Researcher: The target is an acyl carrier protein from Streptomyces: MLARTVTVEFLEEWITERIADYLEISVDDIEVDENITHYGVDSLARATLGADIEDEFGVEVEPDFFKDRVTIQDIAAGLPQITGEPAAGGREPE

The starting antibody Fv, numbered sequentially along each chain, is: VH: EVQLQQSGAELVKPGASVKLSCTASGFTITYKIMHWVKQRPEQGLEWIGRIYPYRGKTKYDPKFQGKATITADTSSNSAYLQLSSLTSEDTAVYYCSRIRALSAESYWGQGTLVTVSA VL: DIQMTQSPSSLSASLGGKVTITCKASQDIRNRLAWYQHKPGKGPRLLIHYASRLAPGIPSRFSGSGSGRDYSFSISNLEPEDIATYYCLQERSGATFGGGTKLEIK

Modeller: All structures and binding effects here are computational predictions, with no experimental measurements behind them.

Researcher: After heavy Y52W and heavy R100Q, does binding go down?

Modeller: Yes, predicted binding drops sharply, and no reliable pose emerges. In the starting design, heavy Tyr52 lies against target Ile30 and Glu31 and hydrogen-bonds to the Val32 backbone. Heavy Arg100 forms salt bridges with target Glu31 and Glu34, which neutral glutamine cannot do. Either the added bulk or the lost charge could be responsible.

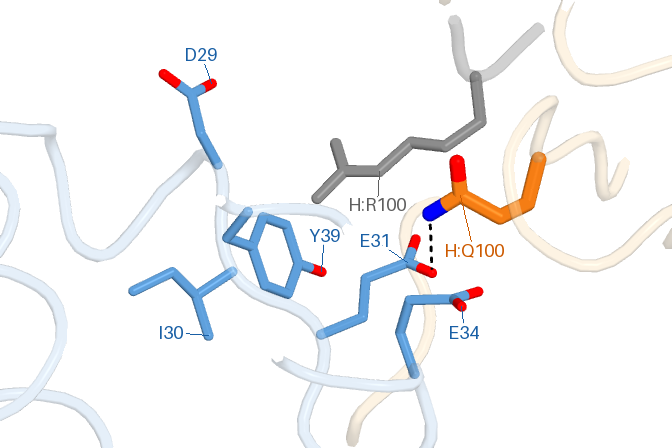
Heavy R100Q near target Asp29, Glu31 and Glu34, with the old side chain gray, the new one orange and target residues blue. Only one of the repeated predictions is pictured each time, with dashes for its possible hydrogen bonds; only those that persist from model to model count as bonds in the text.

Researcher: Does binding survive heavy L102G intact?

Modeller: No, it is predicted to weaken greatly, with no dependable pose. Heavy Leu102, in CDR-H3, rests against target His38 and Tyr39. Glycine removes that hydrophobic side chain and loosens the backbone, so this packing probably helps anchor the loop.

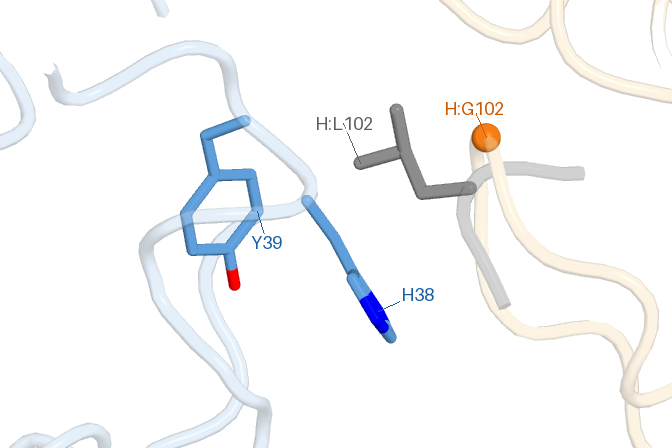
Heavy L102G, overlaid on the earlier pose, near target His38 and Tyr39.

Researcher: Does heavy Y52I with light R30A retain, exceed or fall short of the incumbent's binding?

Modeller: It falls short in the prediction, and its placement is uncertain. Isoleucine lacks the ring and hydroxyl that heavy Tyr52 presents to target residues 30 to 32. Light Arg30 only grazes target Leu23, so I suspect the tyrosine, though the effects are not separated.

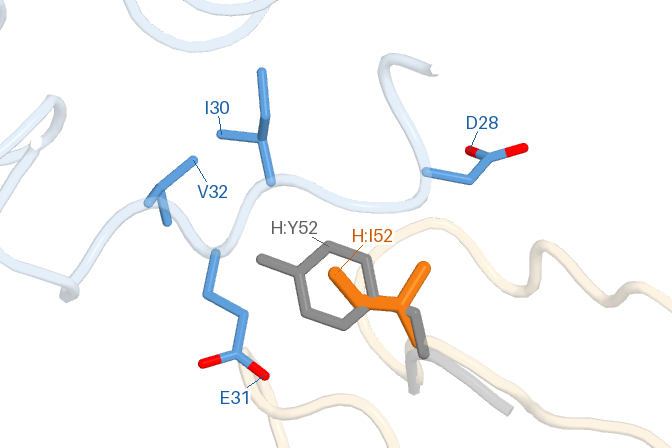
Heavy Y52I near target Ile30, Glu31 and Val32.

Researcher: Tell me if heavy R55S with heavy K57G compromises binding.

Modeller: Yes, modelled binding is compromised. In CDR-H2, Arg55 pairs with target Glu13 and Lys57 leans on target Asp28. Serine merely brushes Asp28, and glycine makes no lasting contact. Heavy Tyr54 gains packing against target Glu12, apparently too little to offset the lost contacts and positive charge.

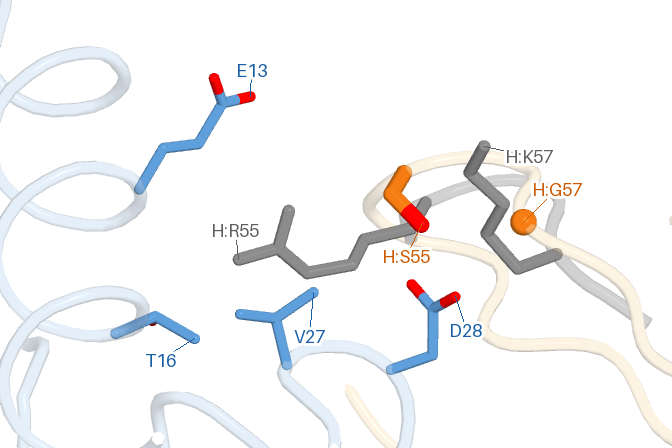
Heavy R55S and K57G near target Glu13 and Asp28.

Researcher: Characterise the binding outcome of heavy L102I with light R32F.

Modeller: Predicted binding improves, and this variant becomes the incumbent. Heavy Ile102 keeps leucine's contacts with target His38 and Tyr39. Light Arg32 hardly reaches that tyrosine, whereas phenylalanine sits against it. Nonpolar packing around the ring plausibly helps, but the credit belongs to the pair.

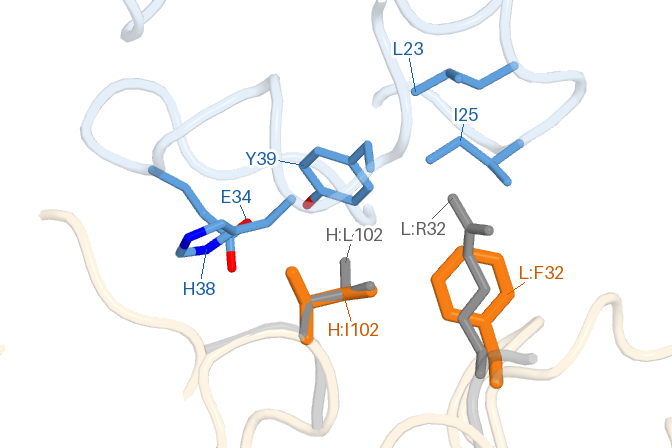
Heavy L102I and light R32F near target His38 and Tyr39.

Researcher: Is binding lower after heavy Y31H and light F32M?

Modeller: No, it stays about level in the prediction, and the incumbent stands. Heavy His31 keeps tyrosine's contact with target Val32 but loses Asp33. At light 32, methionine lies against target Ile25 instead of Tyr39, so one hydrophobic contact may substitute for another.

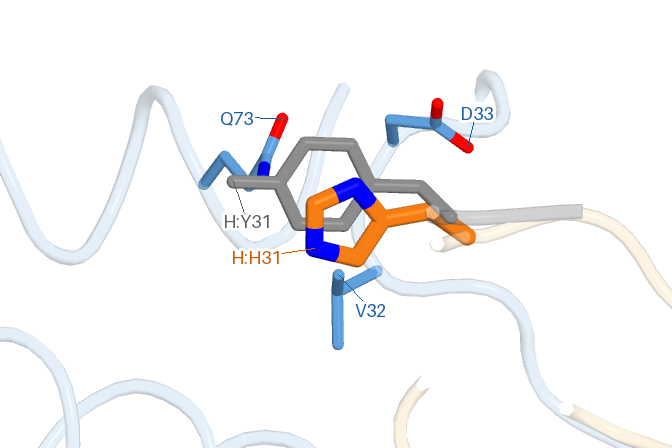
Heavy Y31H near target Val32 and Asp33.

Researcher: Does binding come through heavy R50V and light G94L intact?

Modeller: No, computed binding weakens. Heavy Arg50 hydrogen-bonds to the target Asp28 backbone and forms a salt bridge with Asp29, while short, uncharged valine holds neither. Light 94 only skims target Asp29 as either residue. New contacts, including a salt bridge from heavy Lys59 to target Asp28, seem not to compensate.

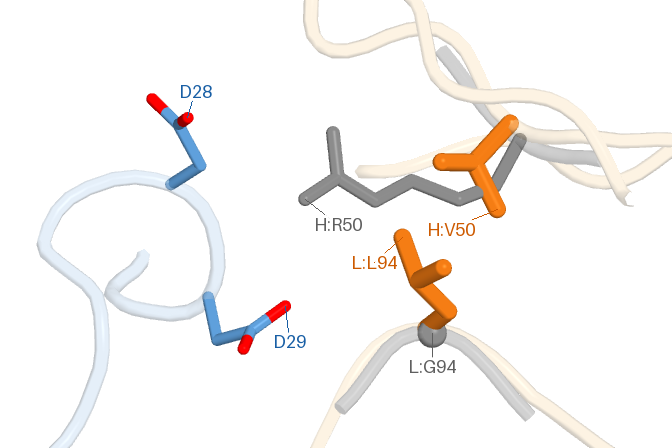
Heavy R50V and light G94L near target Asp28 and Asp29.

Researcher: Does heavy R55F match, exceed or fall short of the incumbent?

Modeller: Its predicted binding falls far short, with no settled pose. In the incumbent, heavy Arg55 only grazes target Thr16, so its contacts do not explain a loss this large. It does pair with target Glu13 in the starting design, suggesting that these acidic surroundings favor a flexible cation over a nonpolar ring.

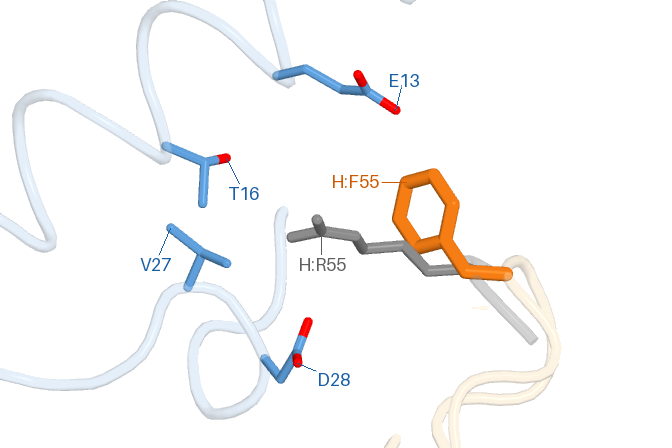
Heavy R55F, overlaid on the earlier pose, near target Glu13, Thr16 and Asp28.

Researcher: Tell me whether heavy I102Q with light R30L compromises binding.

Modeller: Yes, severely in the prediction, and no trustworthy pose remains. Glutamine puts a polar amide where heavy Ile102 meets target His38 and Tyr39. In this incumbent, light Arg30 bonds to the target Leu23 backbone and pairs with Glu24, and leucine's side chain can do neither. Both changes could contribute.

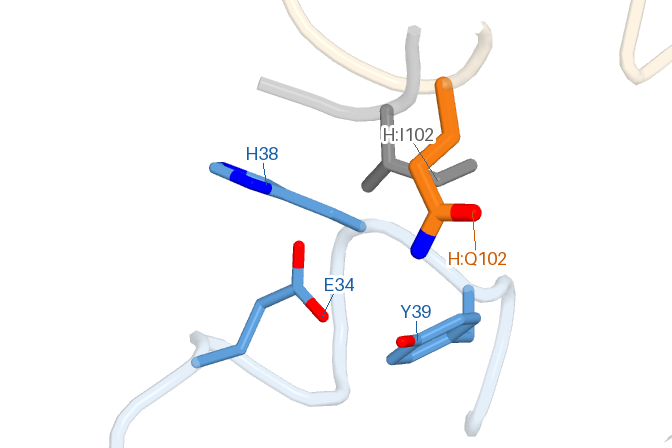
Heavy I102Q, overlaid on the earlier pose, near target His38 and Tyr39.

Researcher: What is the binding outcome of heavy Y54W with heavy R100N?

Modeller: Predicted binding is badly impaired, and the pose is unresolved. Heavy Tyr54 hydrogen-bonds to target Glu12 and touches Val32, and tryptophan lacks its hydroxyl. Asparagine has neither the charge nor the reach with which heavy Arg100 engages target Asp29, Glu31, Glu34 and Tyr39.

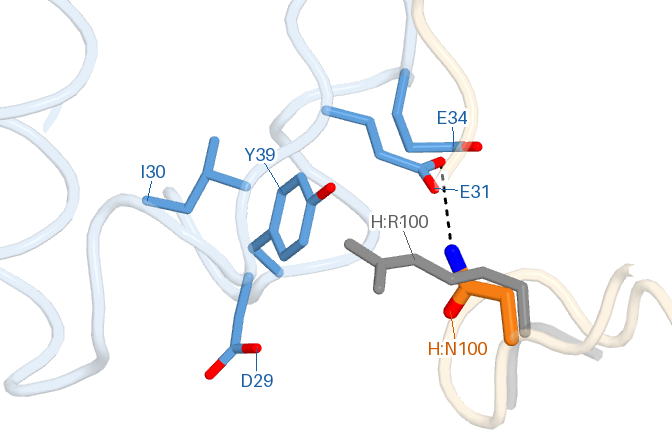
Heavy R100N near target Asp29, Glu31, Glu34 and Tyr39.

Researcher: After heavy Y52R and light G94R, does binding go down?

Modeller: Yes, modelled binding falls steeply, without a credible pose. Heavy 52 loses the tyrosine that covers target Glu31 and bonds to the Val32 backbone. At light 94, near target Asp29, arginine may crowd a space that suits glycine. Adding positive charge is apparently not enough, even against an acidic target.

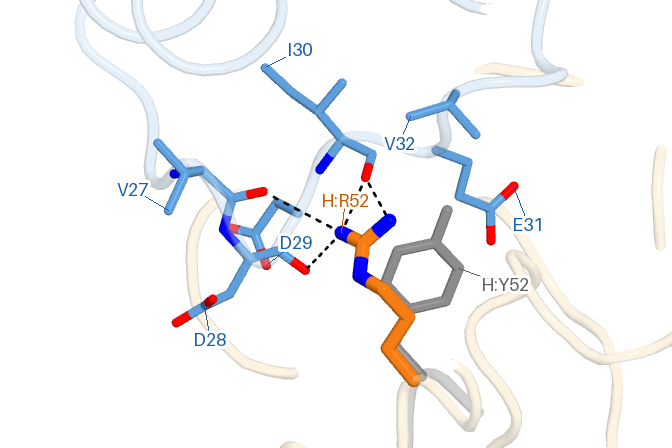
Heavy Y52R near target Asp28, Glu31 and Val32.

Researcher: Does binding survive heavy R100Y and light F32K?

Modeller: No, it is expected to weaken greatly, and no pose is convincing. Tyrosine cannot reproduce heavy Arg100's salt bridges to target Glu31 and Glu34. Lysine also puts a charge where light Phe32 rests on target Tyr39, so the damage may come from both.

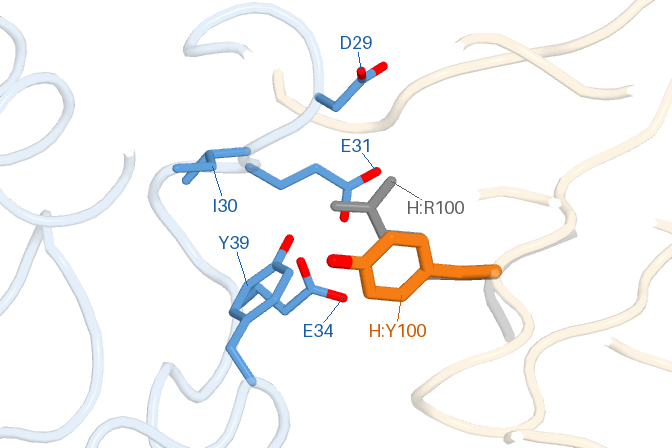
Heavy R100Y, overlaid on the earlier pose, near target Glu31, Glu34 and Tyr39.

Researcher: Does heavy I33H with heavy R100F retain, exceed or fall short of the incumbent's binding?

Modeller: It is predicted to fall short. Heavy His33 keeps isoleucine's contacts with target Asp29 and Glu31, adding hydrogen bonds to Glu31 and the Asp28 backbone. Heavy Phe100 lies against target Glu34 and Tyr39, but arginine's salt bridges vanish. Heavy Lys57 also leaves target Asp28, and heavy Glu105 nears the like-charged target Glu34. The lost charge pairing probably outweighs the gains.

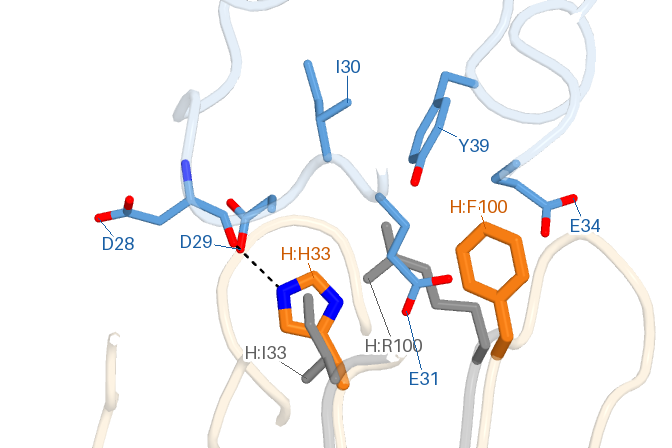
Heavy I33H and R100F near target Asp28, Glu31, Glu34 and Tyr39.

Researcher: Tell me if heavy R55L with heavy I102N compromises binding.

Modeller: Yes, predicted binding suffers heavily, with no reliable pose. Leucine removes the charge at heavy 55, near target Thr16, and asparagine puts a short polar group where heavy Ile102 meets target His38 and Tyr39. Each echoes an earlier loss, so either may suffice.

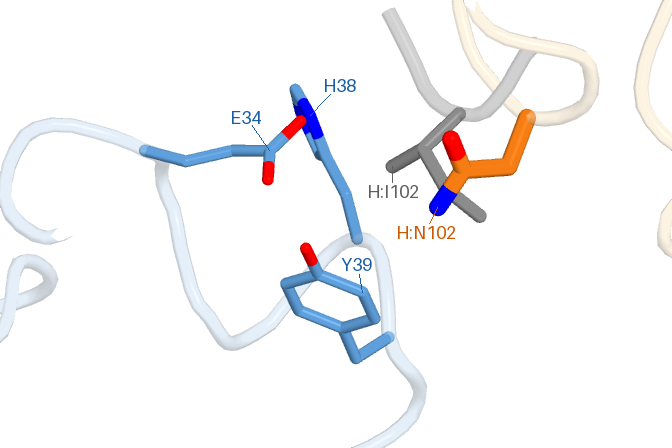
Heavy I102N, overlaid on the earlier pose, near target Glu34, His38 and Tyr39.

Researcher: Characterise the binding outcome of light A55Q.

Modeller: Computed binding improves, making this the incumbent. Neither residue at this CDR-L2 position holds a contact with the target. Elsewhere, heavy Lys32 gains packing on target Asp33, and heavy Tyr52 gains packing and a hydrogen bond to the backbone at target Ile30, while heavy Arg100 loses its salt bridge to target Glu34. The benefit looks indirect, and the contacts do not reveal its cause.

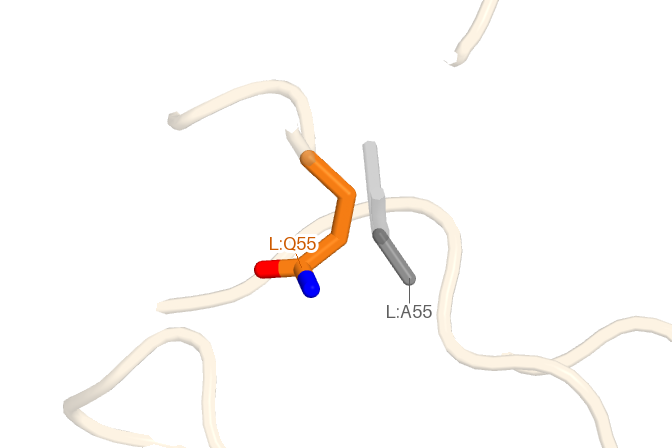
Light A55Q, with no target residue close enough to draw.

Researcher: Does binding drop after heavy I102L and light F32M?

Modeller: Yes, the predicted drop is large. Heavy Ile102 touches target Glu34, His38 and Tyr39, but leucine keeps only Tyr39. Light Phe32 spans target Ile25 and Tyr39, but methionine keeps only Ile25. Contacts with target Asp33 and Leu23 also thin out. Both residues are tolerated in earlier settings, so the combination or the changed background may matter.

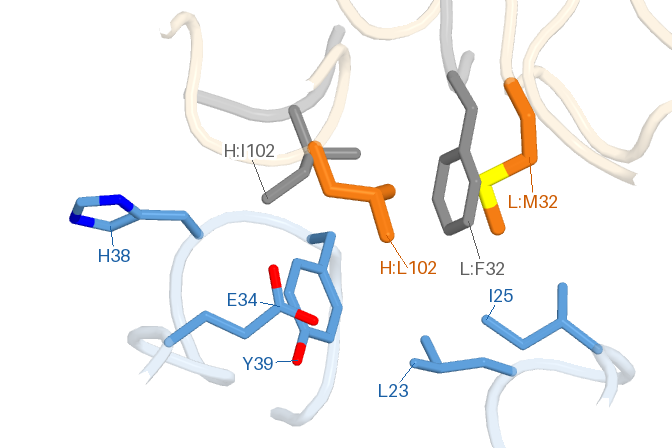
Heavy I102L and light F32M near target Ile25, His38 and Tyr39.

Researcher: Does binding survive light R92N intact?

Modeller: No, modelled binding weakens drastically, and the pose becomes uncertain. Light Arg92, in CDR-L3, hydrogen-bonds to the target Glu24 backbone and lies along Ile25. Asparagine can donate hydrogen bonds too, but probably lacks the length and charge this spot needs.

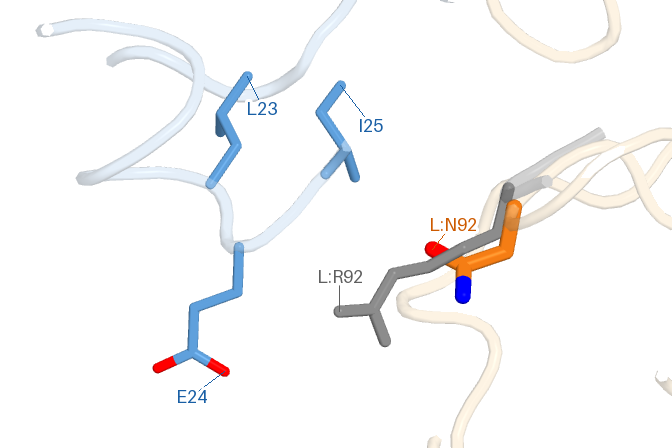
Light R92N, overlaid on the earlier pose, near target Glu24 and Ile25.

Researcher: Does heavy S106D with light R30I retain, exceed or fall short of the incumbent's binding?

Modeller: It exceeds it in the prediction and becomes the incumbent. Heavy 106 has no stable target contact as either residue. Light Ile30 gives up arginine's packing and hydrogen bond at target Leu23, only brushing Leu23 and Ile25. Meanwhile, light Arg92 gains a salt bridge with target Glu24. Removing a neighbouring cation may favor that pairing, but neither substitution is isolated.

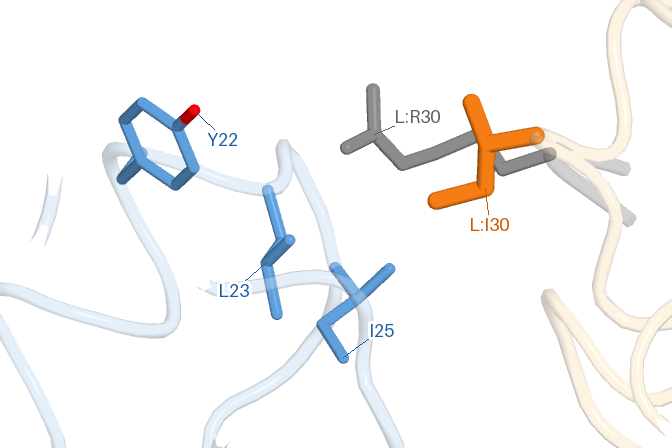
Light R30I near target Tyr22, Leu23 and Ile25.

Researcher: Which design is best overall?

Modeller: This incumbent, which carries heavy L102I and S106D with light R30I, R32F and A55Q. It is predicted to bind far better than the starting design, with a confidently modelled interface.

Its sequence is: VH: EVQLQQSGAELVKPGASVKLSCTASGFTITYKIMHWVKQRPEQGLEWIGRIYPYRGKTKYDPKFQGKATITADTSSNSAYLQLSSLTSEDTAVYYCSRIRAISAEDYWGQGTLVTVSA VL: DIQMTQSPSSLSASLGGKVTITCKASQDIINFLAWYQHKPGKGPRLLIHYASRLQPGIPSRFSGSGSGRDYSFSISNLEPEDIATYYCLQERSGATFGGGTKLEIK

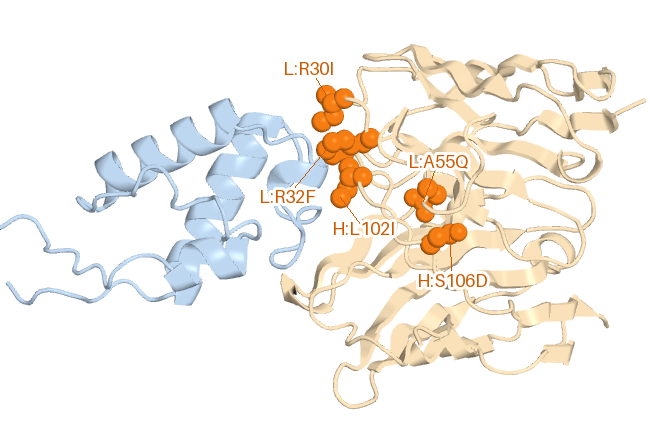
The whole final complex, with the target pale blue, the binder pale orange and side chains that differ from the start as orange spheres.

Researcher: What does this target want from a binder?

Modeller: The predictions favor long, positive side chains placed at its acidic residues. Heavy Arg50 meets target Asp29, heavy Arg55 meets Glu13 and Asp28, heavy Arg98 and Arg100 meet Glu31, heavy Lys32 meets Asp33, and light Arg92 meets Glu24. Of these, heavy Arg55 and light Arg92 have support from single substitutions. Heavy Arg100 changes only alongside other residues, though always with a loss.

They also favor tyrosines that both pack and hydrogen-bond, with heavy Tyr52 along target residues 30 to 32 and heavy Tyr54 at target Glu12 and Val32. Target Ile25, His38 and Tyr39 suit hydrophobic partners, best supplied here by heavy Ile102 and light Phe32 together.

On these predictions, avoid glycine or polar amides at heavy 102, stripping charge from those arginines, and trading heavy Tyr52 away, even for a positive charge.